# Nanobody substitutions against a bacterial DUF3221 domain-containing protein

The site on this bacterial DUF3221 domain-containing protein posed a problem of mixed chemistry. A binder had to cover aromatic and aliphatic side chains while accommodating the charged and polar groups among them, which are costly to bury without a partner. All structures and binding outcomes described here were computed, not measured.

Target sequence: TKTEQIEGYIIKVEENGILVADDITSDKYEAIKDKSISELTEEGISLVYFSNDDISNIRVGNKLEIWFVGNIAASYPGQARAIKIEVIE

Starting nanobody (VHH): QVQLQESGGGLVQAGGSLRLSCAASGTTVSDNNVGWYRQAPGKEREFVATIFTGGMTYYADSVKGRFTISRDNAKNTVYLQMNSLKPEDTAVYYCAVFELSRGYSEYWGQGTQVTVSS

The two are predicted to dock like this:
């Protein structure tokens, strides 16, 4: 089974999932971190919702490396189930 | 087997309101991400709104500020409150459930027609 990986910044954290801004710089994150999801979409920021049952010790503003199996769903925002999440900043 | 039944559509004058319902069986709306999509004649199906398992919501630009997605977990139902309706909102509205826990599965309802007259 092929494992895929992306890096991104957490925009929002929920009990069972996180909304991640895919492939943006730290400077871009700081510029957009307080914007609504609608505003982020208008700016063309790639958003993916990752579900996971155990997302303790993760908070908004963390930069993450996120591992998932298969493809990101073609929903809007994108969706996938994360199998591993590591904080890298 | 997952079944989704949309209801609440109809004919309404511009500026009016409708509330759509998506009643689910065979799946739990609070355990899954649920979205509303619409398709007008001659156009591709487009995203309208989503509610994620934790309650976070997200809207297409064309409906933000006018539409509100919500859910009632006791009734296993997701709603779309549509206010300030415009003729451009005329479409068949579909709800969809995206189940990711056992691999990727998506389920769609049969749709409910919304017609907004000027």

Numbering was sequential along each chain, rather than by an antibody scheme. The nanobody's CDR2 initially lay against target E14, Y49 and P77, while CDR1 and CDR3 met at target Q79. Each mutant was built from and compared with the working design, the best up to that point.

## 1. Positions 33, 55, 59 and 104

The first mutant combined N to G at position 33, G to D at 55, Y to R at 59 and Y to W at 104, and ranked about level with the start. Binder G33 gave up packing on target Y49 and a hydrogen bond to Q79, while D55 gained a backbone hydrogen bond to target E14. Binder R59 made no lasting contact. The larger W104 ring extended packing from target A73 to N71 and A74. Gains and losses may have cancelled, and none of the substitutions was kept.

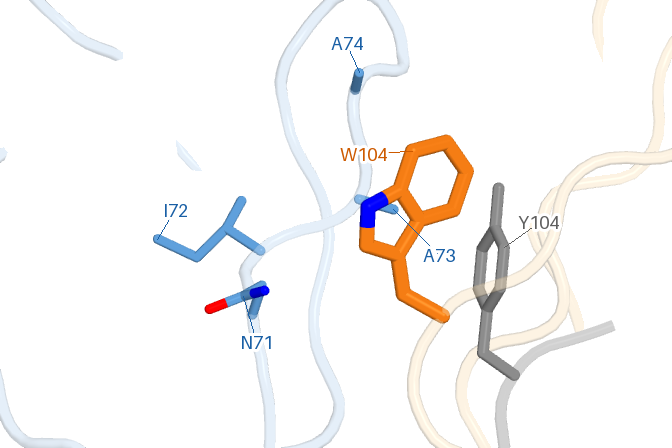
Y to W at position 104 beside target N71 to A74, with the old side chain gray, the new one orange and target residues blue. Here and below, any dashes link polar atoms that lie close in one sampled model; the text counts only contacts that most of the models share.

## 2. Position 104

With Y to R at position 104, predicted binding was weaker. The CDR3 tyrosine had rested on target A73, and the mutant could not be placed reliably. A flexible, charged chain probably covered this small nonpolar residue less well than a ring.

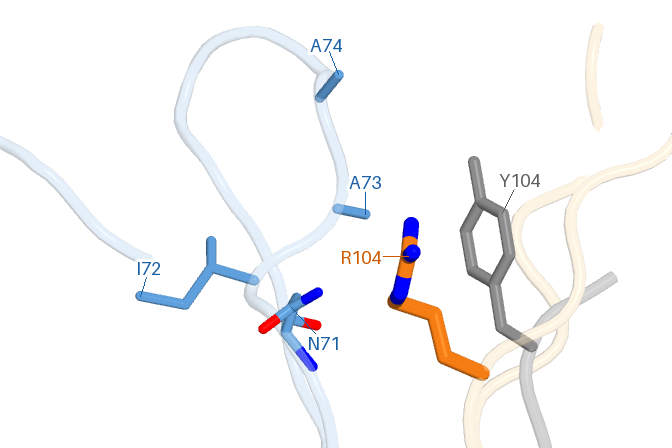
Y to R at position 104, near target N71 to A74.

## 3. Positions 33, 54, 56 and 104

Substituting N to G at position 33, G to R at 54, M to Q at 56 and Y to L at 104 lowered predicted affinity. Binder M56 had packed against target K12, E14, L19 and Y49, beside the backbone hydrogen bond from G54 to E14. A polar glutamine or bulky arginine could have disturbed this CDR2 turn, but the pose was uncertain and no single cause was isolated.

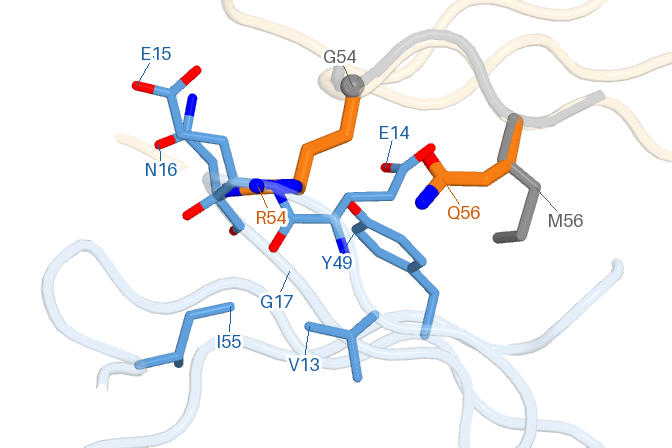
M to Q at position 56 and G to R at 54, overlaid on the earlier pose near target E14 and Y49.

## 4. Positions 50, 52, 58 and 104

A mutant carrying T to E at position 50, F to G at 52, Y to W at 58 and Y to L at 104 underperformed in silico. No dependable pose emerged. Binder T50, F52 and Y58 had all bordered target P77, so adding a charge and reshaping the rings may have spoiled that nonpolar fit.

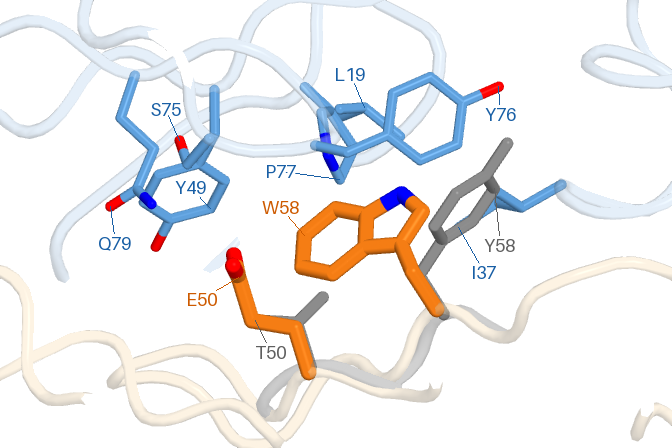
Y to W at position 58 and T to E at 50, overlaid on the earlier pose near target I37, Y76 and P77.

## 5. Position 101

S to R at position 101 ranked worse. The CDR3 serine had only grazed target R81. Repulsion between arginines or simple crowding was plausible, although the mutant's placement was too uncertain to tell.

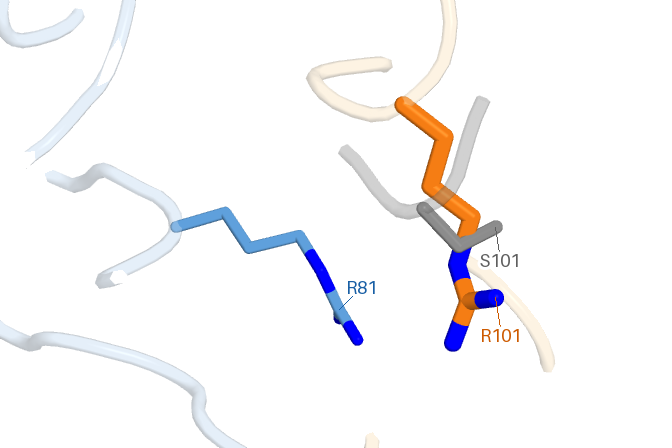
S to R at position 101, near target R81.

## 6. Positions 52, 59, 100 and 101

Predicted affinity fell with F to K at position 52, Y to W at 59, L to I at 100 and S to M at 101. Binder F52 had packed on target Y49 and P77, and L100 on target Q79 and A80. Burying lysine there may have been costly, but the substitutions came together and gave no reliable pose.

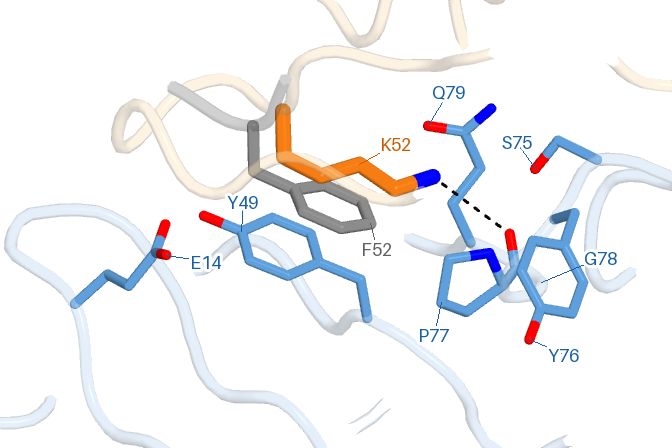
F to K at position 52, near target E14, Y49 and P77.

## 7. Position 58

The mutant with Y to K at position 58 ranked below the working design. The CDR2 tyrosine had packed on target I37, Y76 and P77 and hydrogen-bonded to T41. Lysine left the binding mode unresolved, probably because it replaced a flat ring with a charged chain among nonpolar neighbours.

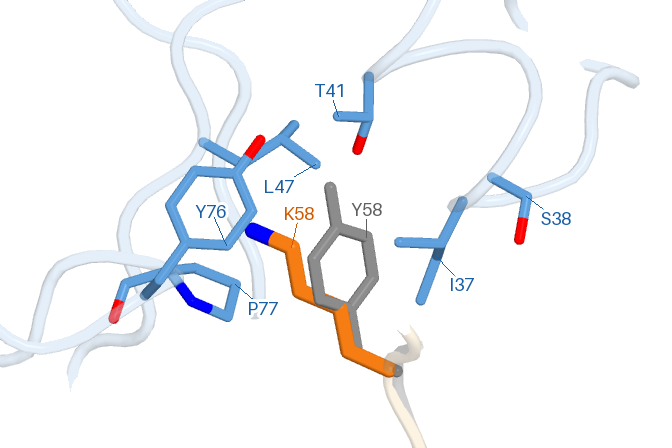
Y to K at position 58, overlaid on the earlier pose near target I37, T41, Y76 and P77.

## 8. Position 58

Y to R at position 58 gave weaker predicted binding. The pose was again uncertain. Arginine has a planar, hydrogen-bonding tip, but this apparently could not replace an uncharged ring against target I37 and P77.

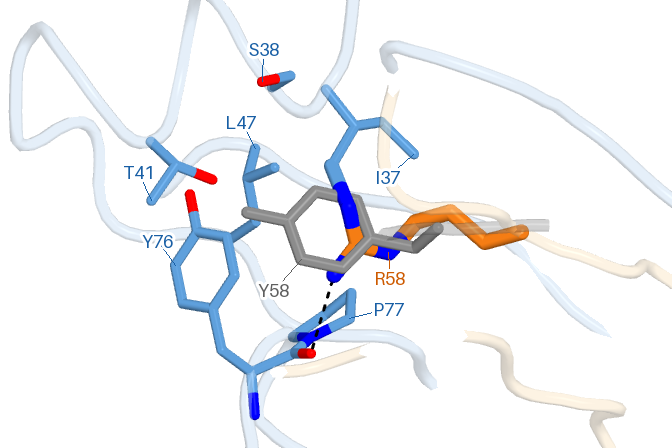
Y to R at position 58, near target I37, T41, Y76 and P77.

## 9. Positions 57, 58, 98 and 104

Together, T to V at position 57, Y to F at 58, F to Y at 98 and Y to W at 104 outperformed the working design in silico. Binder F58 lost the hydrogen bond to target T41 but packed on L19, I37 and P77, a good chemical match for a nonpolar ring. Binder Y98 added target A73 to its contacts, W104 hydrogen-bonded to the target N71 backbone, and V57 made no consistent contact. Framework K64 also gained a hydrogen bond to target S38. Credit could not be divided, and all four substitutions were carried forward.

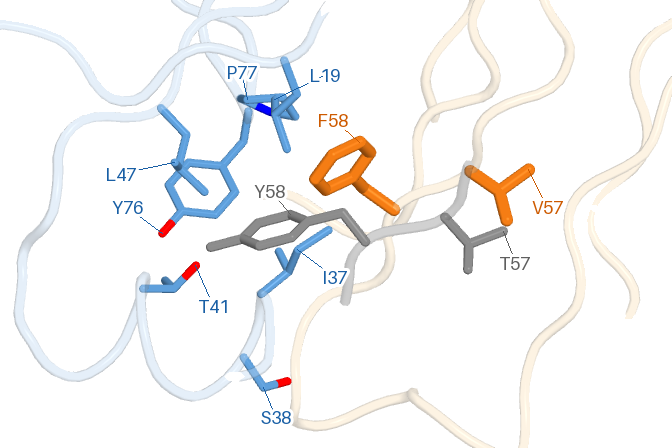
Y to F at position 58 and T to V at 57, near target L19, I37, T41 and P77.

## 10. Position 52

With F to S at position 52, predicted affinity rose sharply. The CDR2 phenylalanine had packed on target Y49, P77 and Q79. Serine kept the Y49 contact and hydrogen-bonded to target E14, as binder T53 now did, although the M56 backbone lost its bond to E14. Binder T50 took up packing on target P77. A small hydroxyl-bearing side chain probably satisfied the carboxylate while letting its neighbours settle closer. This mutant became the working design.

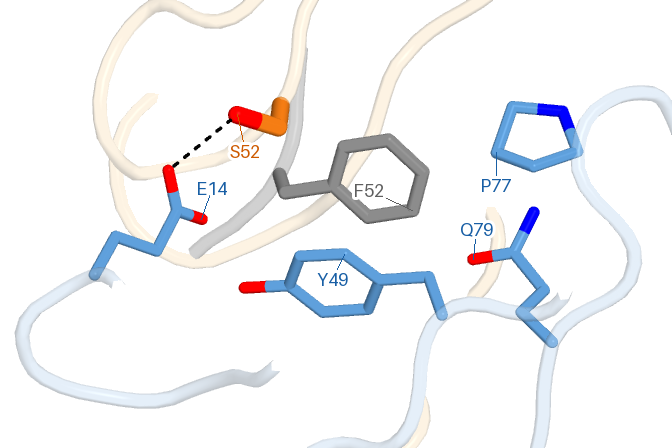
F to S at position 52, near target E14, Y49, P77 and Q79.

## 11. Position 33

N to I at position 33 ranked far worse. Isoleucine packed on target Y49 and Q79 but lacked the CDR1 asparagine's hydrogen bond to Q79. The bond from binder Y37 to the target Y76 backbone also disappeared, as did some packing by binder T50 and L100, suggesting that the branched side chain unsettled the wider interface.

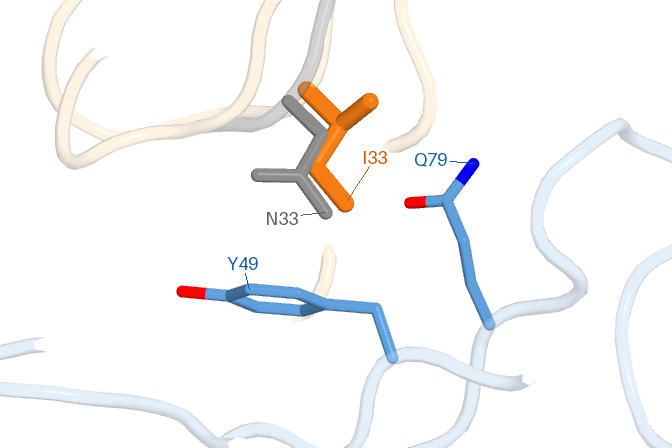
N to I at position 33, near target Y49 and Q79.

## 12. Position 33

Predicted binding was much weaker with N to M at position 33. Methionine reached target Y49, P77 and Q79, but the hydrogen bond to Q79 was lost. Since glycine had been tolerated in mutant 1, albeit among other changes, the penalty may have come from pressing nonpolar bulk against an unpaired amide.

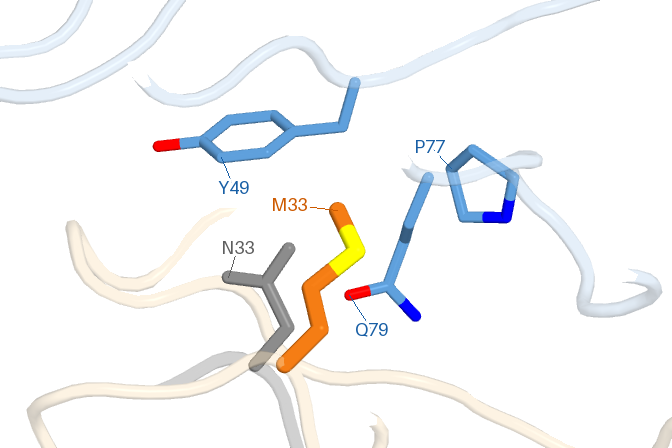
N to M at position 33, near target Y49, P77 and Q79.

## 13. Position 58

F to L at position 58 underperformed by a wide margin in silico. The ring had spanned target L19, I37, Y76 and P77, whereas leucine yielded no trustworthy pose. Hydrophobicity alone seemed insufficient without the ring's reach and flat face.

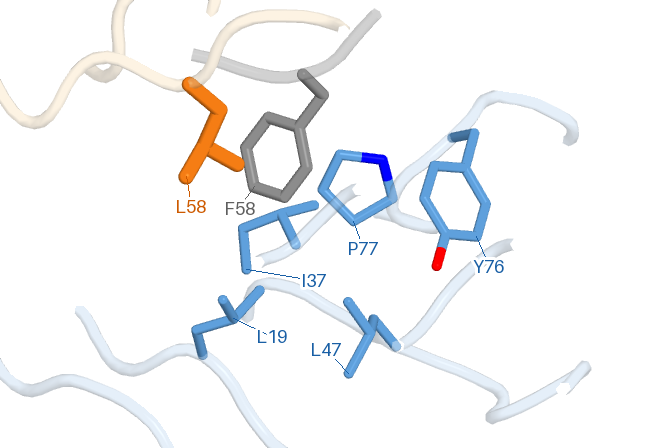
F to L at position 58, near target L19, I37, Y76 and P77.

## 14. Position 54

Predicted affinity fell steeply after G to D at position 54. The glycine backbone had hydrogen-bonded to target E14, and the mutant's position was unresolved. Aspartate may have repelled the glutamate or strained a turn suited to glycine.

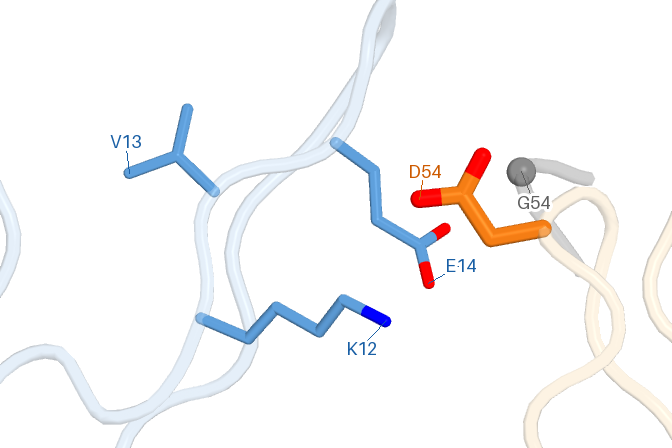
G to D at position 54, near target K12, V13 and E14.

## 15. Position 102

R to P at position 102 ranked better. The CDR3 arginine had made no stable contact, whereas proline packed on target V69. Binder L100 also reached target Y49, and W104 gained packing and a further hydrogen bond with target N71. Proline restricts the backbone and may have held the loop in a favorable shape. The substitution was kept.

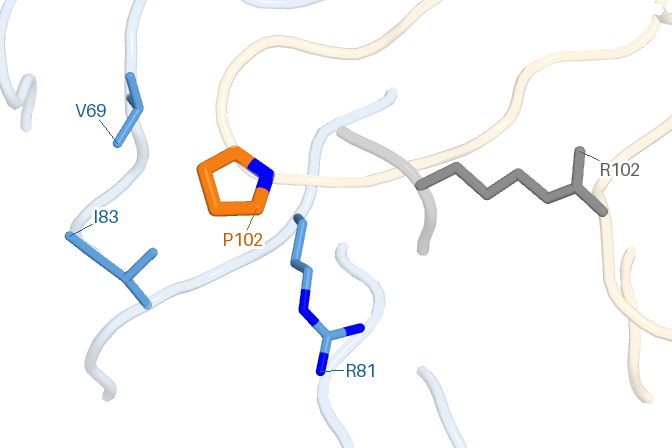
R to P at position 102, with the old binder overlaid on the new pose near target V69, R81 and I83.

## 16. Position 101

S to Y at position 101 made predicted binding far weaker. Tyrosine packed on target R81, which serine had only brushed, but binder L100 lost target Y49 and S51, and binder M56 lost target I37. As with arginine here, a large side chain may have displaced more valuable contacts.

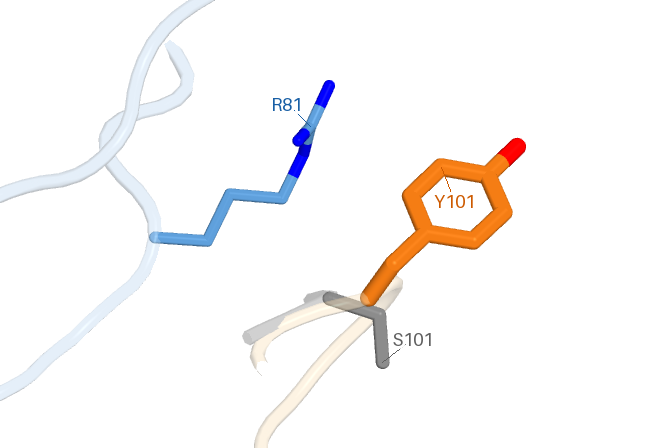
S to Y at position 101, near target R81.

## Final design and target preferences

Mutant 15 was best overall, ranking far above the start with a confidently predicted interface. It carried S52, V57, F58, Y98, P102 and W104.

Final sequence: QVQLQESGGGLVQAGGSLRLSCAASGTTVSDNNVGWYRQAPGKEREFVATISTGGMVFYADSVKGRFTISRDNAKNTVYLQMNSLKPEDTAVYYCAVYELSPGWSEYWGQGTQVTVSS

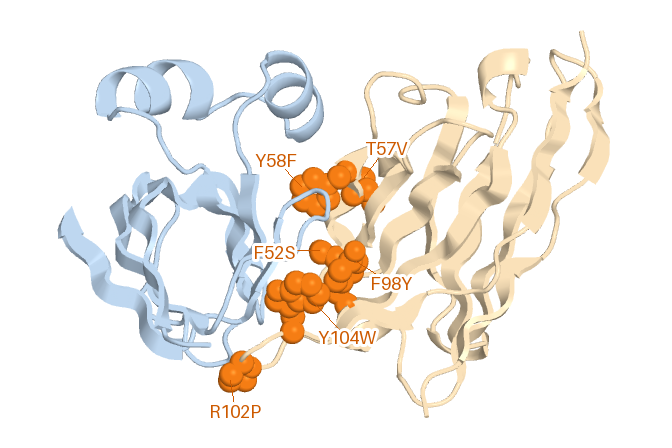
The final complex, with the target pale blue, the binder pale orange and side chains that differ from the start as orange spheres.

The predictions favored small residues near target E14, with serine at binder position 52 and glycine at 54, alongside M56 covering target L19 and Y49. They favored an aromatic ring at 58 against target L19, I37 and P77, and asparagine at 33 to pair with target Q79. In CDR3, they favored a small residue at 101 and proline at 102 against target V69. Binder Y98, L100 and W104 covered the stretch from target N71 to A80, although their individual contributions were not isolated.

The predictions disfavored positive charge or leucine at binder position 58, arginine at 104, aspartate at 54, nonpolar bulk at 33 and large side chains at 101.